Engineer: What surface of the target does the binder cover?

Analyst: A long N-terminal loop, neighbouring strands and a helix of a SPOR domain-containing protein from Alphaproteobacteria. All structures and outcomes here are computed predictions, with no binding measured.

Engineer: The target sequence is: MAAPAPARVTRAPIEPPASGYALVVDGQIKTEFKTKDRALKAARDLKTSFPMLQVKIFNAEEKRNEKIELAEA

The starting antibody Fv is: VH: EVQLVESGGGLVQPGGSLRLSCAASGFTVSSYGMHWVRQAPGKGLEWVGALDSDGDEYYNSNLKSRFTISRDTSKNTVYLQMNSLRAEDTAVYYCARSRTPYVPSLIAYWGQGTLVTVSS VL: DIQMTQSPSSLSASVGDRVTITCRASESISMLLSWYQQKPGKAPKLLIYNADYLESGVPSRFSGSGSGTDFTLTISSLQPEDFATYYCKQTLSNPLTFGQGTKVEIK

Backbone model:
């Protein structure tokens, strides 16, 4: 009944998506987007609302994370 | 073709135990998020818990002490073990699968459900 | 836990009407919201994910909008087969939570 150990993040048994943009929150893929703009908006919304969350957008085709820049308030 | 077939429902007395099975075909259960969702008669949907591809278990905190989700990959089957059953556990129990392997929390495919009735 | 509150709880409408159902999250869920349709005696069916992405095979009269805490499902021209209960669900955090449902009845 204990939660998984917080220091461990694993995605070992599944293939990453071939295209699109994955929204990753604290090491877990939460959803996929078809366009970069939608993915970045979702990531900015989460980082603004929850500054402590580690939020990444993974570009599956380029196999790299996108830069997420918050608007200054 | 993705298919999910629940079984094991039926009438059980309060305090009893029941194990539900979800036989999957068309995909490997260990590659997806697998969920149990229940619906009491005339009521809405309530998430019971999930087992993700890493084998991590997640439960609705109101239920977790009495329910356990497991799988048997050799049989391509997911189970819900329910203990200390109460009248309020009476519901149709659905097995469900995530839309893709990569997004375990996005439920897309559902079985037709199995009815559990907890009654004296 | 993130609570999802739907409005209205039920409605009656005529064929051809535009129907709007709202879903409010107790805290921001960004665009991590899905909509399900459940007809009597049947399992739920995914209609929309990511707030406004239409699932394959779902008629184009269904659409979704919103982000953050306020979301809307719209049926642009209600058809007799749209008699069902509709549920929103957040996918940001466990436990996954559904709205209480909106029952749509055809007059």
């Amino acid at each position: 009944m204990a939660a998984p150990a917080p220091a461990r993040v694993t995605r070992a048994p599944i293939e990453p998506p071939a295209s699109g943009y994955a929204l990753v929150v604290d090491g877990q893929i939460k959803t996929e987007f078809k366009t970069k703009d939608r993915a970045l908006k979702a990531a900015r919304d989460l980082k603004t609302s929850f500054p402590m969350l580690q939020v990444k957008i993974f570009n599956a085709e380029e196999k790299r994370n996108e830069k997420i820049e918050l608007a200054e308030a | 073709e993705v298919q999910l077939v629940e079984s094991g429902g039926g009438l059980v007395q309060p305090g009893g135990s029941l194990r539900l099975s979800c036989a999957a075909s068309g995909f490997t259960v260990s590659s997806y998020g697998m969920h149990w969702v229940r619906q009491a008669p005339g009521k809405g949907l309530e998430w019971v818990g999930a087992l993700d591809s890493d084998g991590d278990e997640y439960y609705n905190s109101n239920l977790k002490s009495r329910f356990t989700i497991s799988r048997d990959t050799s049989k391509n089957t997911v189970y819900l073990q329910m203990n200390s059953l109460r009248a309020e556990d009476t519901a149709v129990y659905y097995c469900a699968r995530s839309r893709t392997p990569y997004v375990p929390s996005l439920i897309a495919y559902w079985g037709q459900g199995t009815l559990v009735t907890v009654s004296s | 836990d993130i609570q999802m509150t739907q409005s209205p709880s039920s409605l009656s409408a005529s064929v051809g009407d535009r129907v709007t159902i709202t879903c409010r999250a107790s805290e921001s869920i960004s665009m991590l919201l899905s909509w399900y349709q459940q007809k009597p005696g049947k399992a739920p069916k995914l209609l929309i994910y990511n707030a406004d992405y239409l699932e394959s095979g779902v008629p184009s009269r269904f659409s979704g909008s919103g982000s953050g805490t306020d979301f809307t499902l719209t049926i642009s021209s209600l058809q007799p087969e749209d008699f069902a209960t509709y549920y929103c669900k957040q996918t940001l955090s466990n436990p996954l939570t559904f709205g209480q449902g909106t029952k749509v009845e055809i007059k």

I number the heavy chain (HC) and light chain (LC) each sequentially. In the first trial, is LC p.Asn50Trp better, worse or the same for binding?

Analyst: Worse, by prediction. Neither the start nor this bulkier CDR-L2 variant docks convincingly, so contacts offer no explanation.

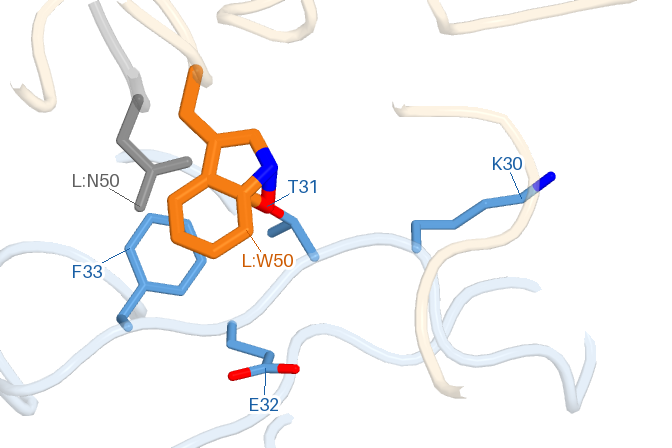
LC p.Asn50Trp near target Lys30 to Phe33, with the old side chain gray, the new orange and target residues blue. Only one of the repeated predictions is pictured each time, with dashes for its possible hydrogen bonds; the description keeps to bonds found in a majority of the models.

Engineer: Does HC p.Asp54Asn with LC p.Met31Leu bind more strongly or weakly than the running best?

Analyst: More strongly in the model, and both carry forward. A credible pose appears: HC Asn54 in CDR-H2 rests against target Arg11, and LC Leu31 in CDR-L1 against target Phe33, Arg38 and Ala42. Neither mutation can be credited alone.

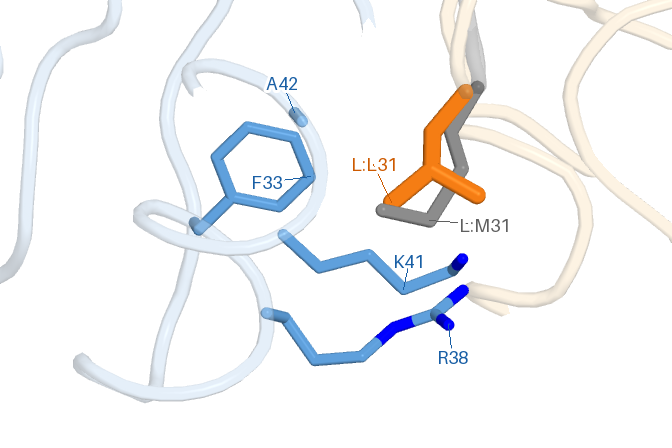
LC p.Met31Leu with target Phe33, Arg38, Lys41 and Ala42.

Engineer: If I introduce HC p.Asp56Arg, does binding go down?

Analyst: No, predicted binding holds about steady, and the running best stays. Reversing this CDR-H2 charge removes a salt bridge to target Arg11, and the arginine finds no lasting partner. HC Ser53 gains contact with target Ile14, perhaps compensating.

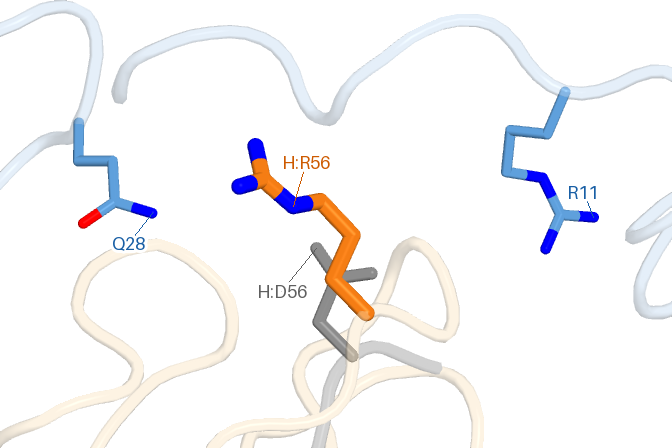
HC p.Asp56Arg with target Arg11 and Gln28.

Engineer: How does HC p.Tyr58Asn with LC p.Leu32Thr compare?

Analyst: It is predicted to be worse, with no reliable pose. In the running best, HC Tyr58 hydrogen-bonds to target Gln28, and LC Leu32 touches target Leu23 and Thr31. Either shorter replacement might fall out of reach.

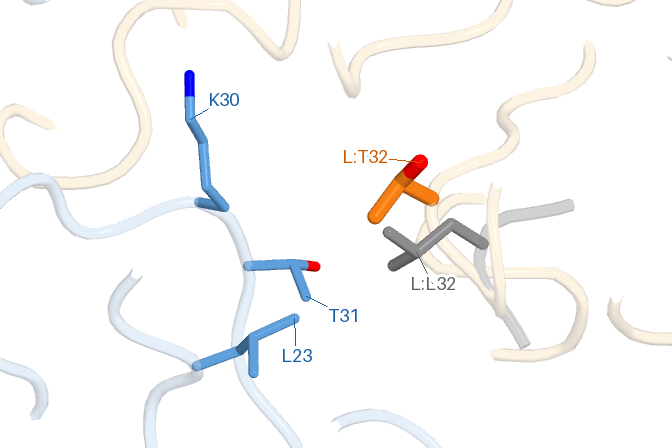
LC p.Leu32Thr with target Leu23, Lys30 and Thr31.

Engineer: Is LC p.Tyr53Trp a stronger or weaker binder?

Analyst: Weaker, as modelled, and docking becomes uncertain. This CDR-L2 tyrosine lies against target Phe33 and Lys34 and hydrogen-bonds to the latter's backbone. Tryptophan is larger and lacks the hydroxyl, which may explain the loss.

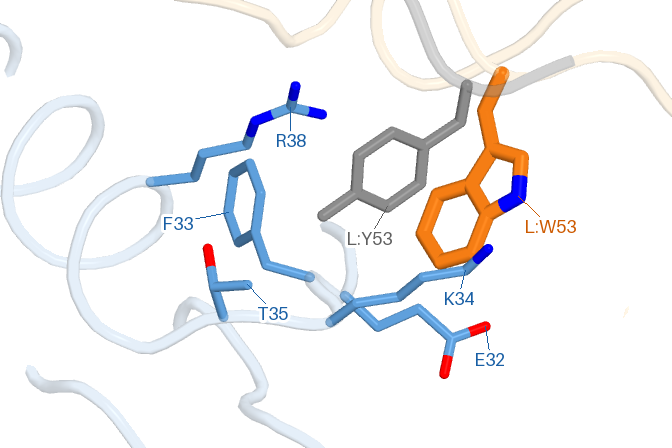
LC p.Tyr53Trp with target Glu32 to Thr35 and Arg38.

Engineer: Does binding drop with HC p.Asp56Arg plus HC p.Tyr102Thr?

Analyst: No, it is predicted to rise, and both are kept. HC Arg56 trades the Arg11 salt bridge for a glancing contact with target Gln28. In CDR-H3, Tyr102 lies along target Glu15, Pro16 and Pro17; the smaller threonine keeps Glu15 and hydrogen-bonds to target Glu32. Since Arg56 alone changes little, threonine probably drives the gain.

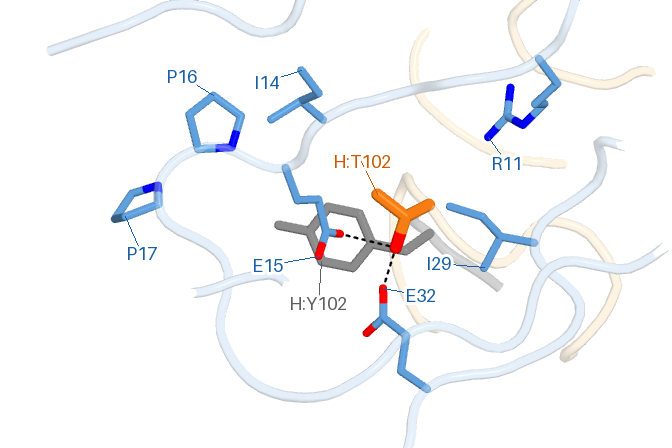
HC p.Tyr102Thr with target Glu15, Pro16, Pro17 and Glu32.

Engineer: Is LC p.Ile29Val with LC p.Ser30Arg better, worse or the same?

Analyst: Far worse in the prediction, with no dependable pose. LC Ile29 has no persistent target contact, but LC Ser30 hydrogen-bonds to the backbone of target Ala42 and touches Leu46. Arginine may not fit so close to the helix, though valine could also disturb the loop.

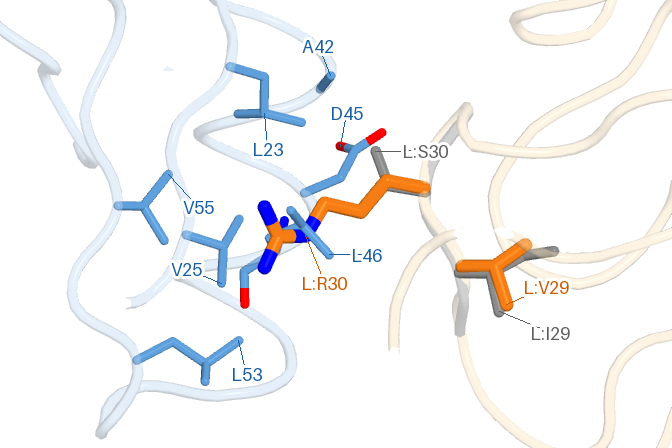
LC p.Ser30Arg and p.Ile29Val, overlaid on the earlier pose, near target Ala42, Asp45 and Leu46.

Engineer: Stronger or weaker with LC p.Leu31Arg?

Analyst: Much weaker, the model says, and no clear pose survives. Leucine nestles among target Phe33, Arg38 and Ala42. Arginine would probably bring a positive charge into that greasy patch, beside another arginine.

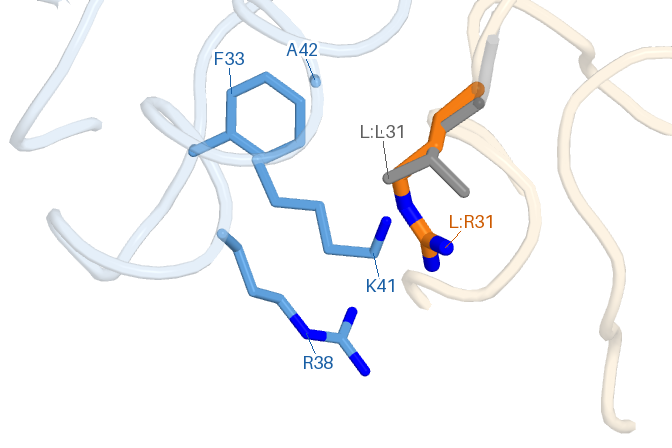
LC p.Leu31Arg with target Phe33, Arg38, Lys41 and Ala42.

Engineer: If I introduce HC p.Pro101Tyr and HC p.Val103Tyr, does binding fall?

Analyst: Yes, predicted binding drops. HC Pro101 grazes target Glu15, and its replacement only skims Ile14 to Pro16. HC Tyr103 extends valine's contact with target Thr31 and Glu32 to Ile29 and Lys30, but LC Leu32 loses Lys30. The rings may crowd their neighbours, or CDR-H3 may miss proline's rigidity.

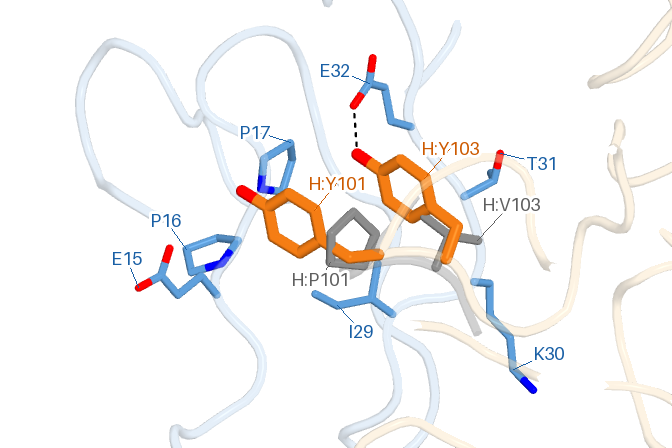
HC p.Val103Tyr and p.Pro101Tyr with target Glu15 to Pro17 and Ile29 to Glu32.

Engineer: Where does HC p.Tyr58Phe with LC p.Leu31Ile stand against the running best?

Analyst: Far worse, by prediction, without a settled pose. Phenylalanine lacks the hydroxyl for HC Tyr58's hydrogen bond to target Gln28. Isoleucine branches closer to the backbone than leucine and may fit poorly against target Phe33, Arg38 and Ala42. Either could be responsible.

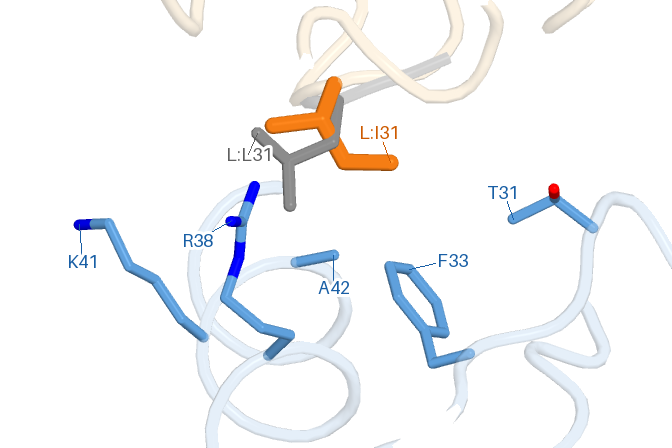
LC p.Leu31Ile with target Phe33, Arg38, Lys41 and Ala42.

Engineer: Does LC p.Thr91Asp strengthen or weaken binding?

Analyst: It strengthens predicted binding and joins the running best. Both residues at this CDR-L3 position only brush target Lys30, so direct contact explains little, though opposite charges may attract. Elsewhere, HC Asn54 gains a hydrogen bond to the backbone of target Ala12, and LC Ser28 meets target Phe50.

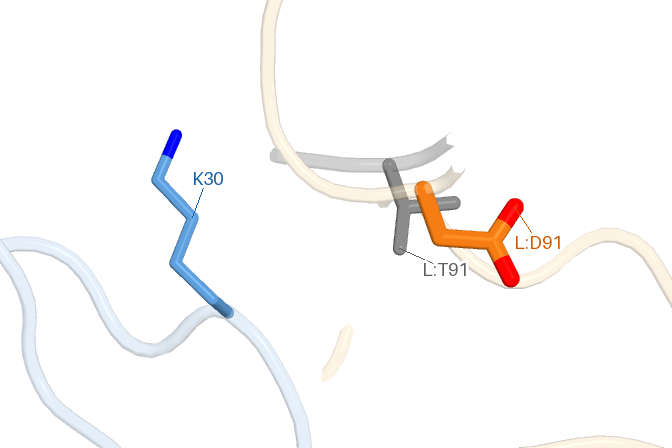
LC p.Thr91Asp with target Lys30.

Engineer: Does binding go down with LC p.Leu31Trp?

Analyst: Yes, sharply in the model, and the pose becomes unreliable. Leucine now touches target Lys41 as well as Phe33, Arg38 and Ala42. Tryptophan is probably too large, suggesting that this site selects for shape as well as hydrophobicity.

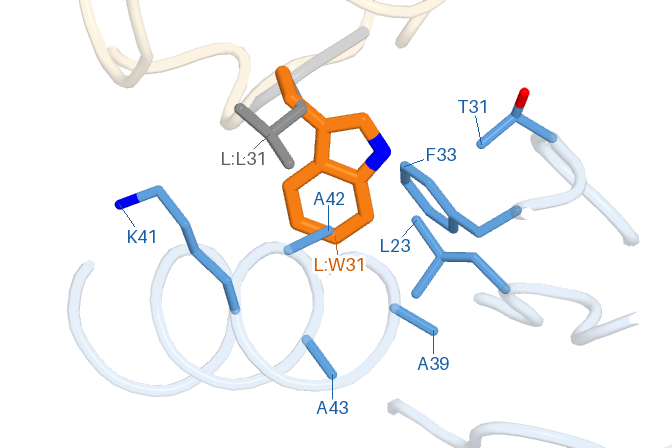
LC p.Leu31Trp, overlaid on the earlier pose, near target Phe33, Lys41 and Ala42.

Engineer: Is HC p.Ser53Arg with LC p.Leu92Asp better, worse or the same?

Analyst: Predicted to be far worse, with no convincing placement. HC Ser53 only grazes target Ile14, while LC Leu92 makes a backbone hydrogen bond to target Lys30 and leans on Leu46. Aspartate would suit that leucine poorly, but the bulky arginine may contribute.

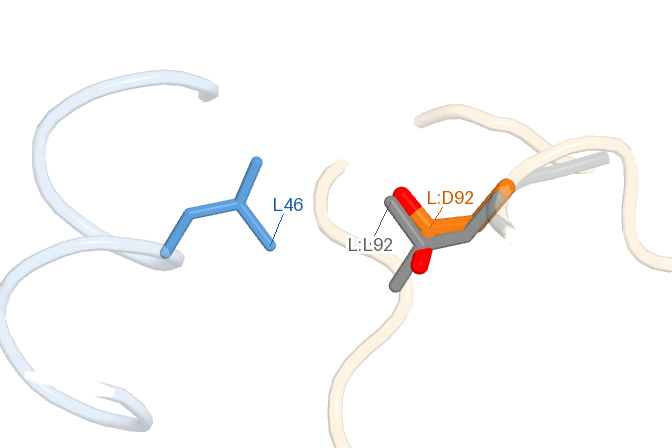
LC p.Leu92Asp, overlaid on the earlier pose, near target Leu46.

Engineer: Is HC p.Asp52Trp a stronger or weaker binder?

Analyst: Much stronger, as computed, and it is kept. Aspartate scarcely reaches target Ile14, whereas tryptophan packs against it, plausibly burying hydrophobic surface. HC Ser53 now touches target Ala12 and hydrogen-bonds to its backbone, while HC Asn54 loses its earlier bond there.

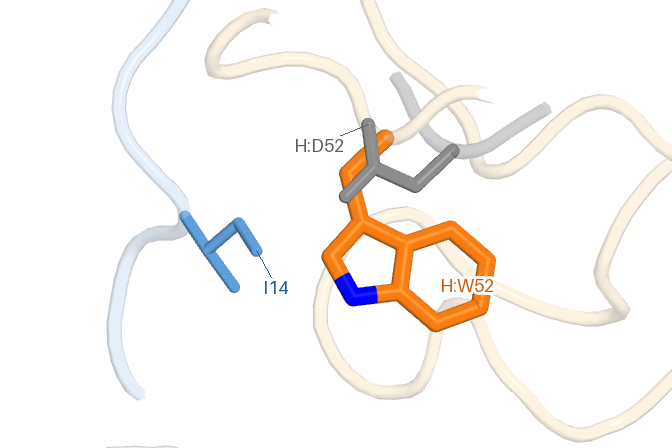
HC p.Asp52Trp with target Ile14.

Engineer: If I introduce LC p.Asn50Ala and LC p.Asp52Asn, does binding go down?

Analyst: Yes, predicted binding falls steeply, leaving no trustworthy pose. LC Asn50 hydrogen-bonds to target Thr31, the Glu32 backbone and, through its own backbone, Arg38, and touches Phe33. LC Asp52 forms a salt bridge with Arg38. The mutations remove a polar side chain and a charge, and either loss could matter.

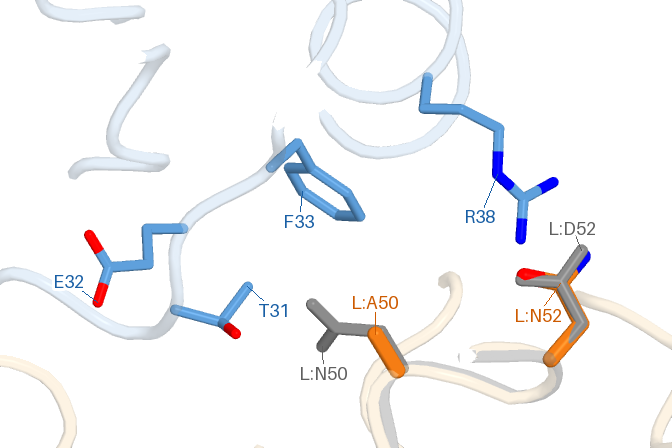
LC p.Asn50Ala and p.Asp52Asn, overlaid on the earlier pose, near target Thr31 to Phe33 and Arg38.

Engineer: Which design is best overall?

Analyst: The one carrying HC p.Asp52Trp, p.Asp54Asn, p.Asp56Arg and p.Tyr102Thr with LC p.Met31Leu and p.Thr91Asp. It has a confidently modelled interface and is predicted to bind far better than the start.

Its sequence is: VH: EVQLVESGGGLVQPGGSLRLSCAASGFTVSSYGMHWVRQAPGKGLEWVGALWSNGREYYNSNLKSRFTISRDTSKNTVYLQMNSLRAEDTAVYYCARSRTPTVPSLIAYWGQGTLVTVSS VL: DIQMTQSPSSLSASVGDRVTITCRASESISLLLSWYQQKPGKAPKLLIYNADYLESGVPSRFSGSGSGTDFTLTISSLQPEDFATYYCKQDLSNPLTFGQGTKVEIK

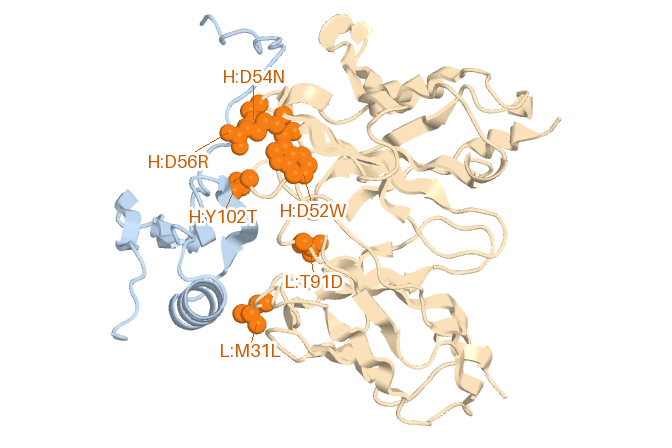
The final complex, with the target pale blue, the binder pale orange and side chains changed from the start as orange spheres.

Engineer: What does this target want from a binder?

Analyst: Along the target's loop, the predictions favor a large aromatic at HC 52 against Ile14, small polar residues at HC 53 and 54 bonding to the Ala12 backbone, and threonine at HC 102 near Glu15.

Across the strands and helix, they favor leucine at LC 31 against Phe33 and Ala42, and acids at LC 52 and 91 near Arg38 and Lys30. They favor keeping LC Tyr53 and Asn50 for hydrogen bonding. LC Ser30, Leu32 and Leu92 and HC Val103 also make contact and look worth retaining, though they change only in paired trials.

They disfavor charge or extra bulk at LC 31, and tryptophan at LC 50 or 53.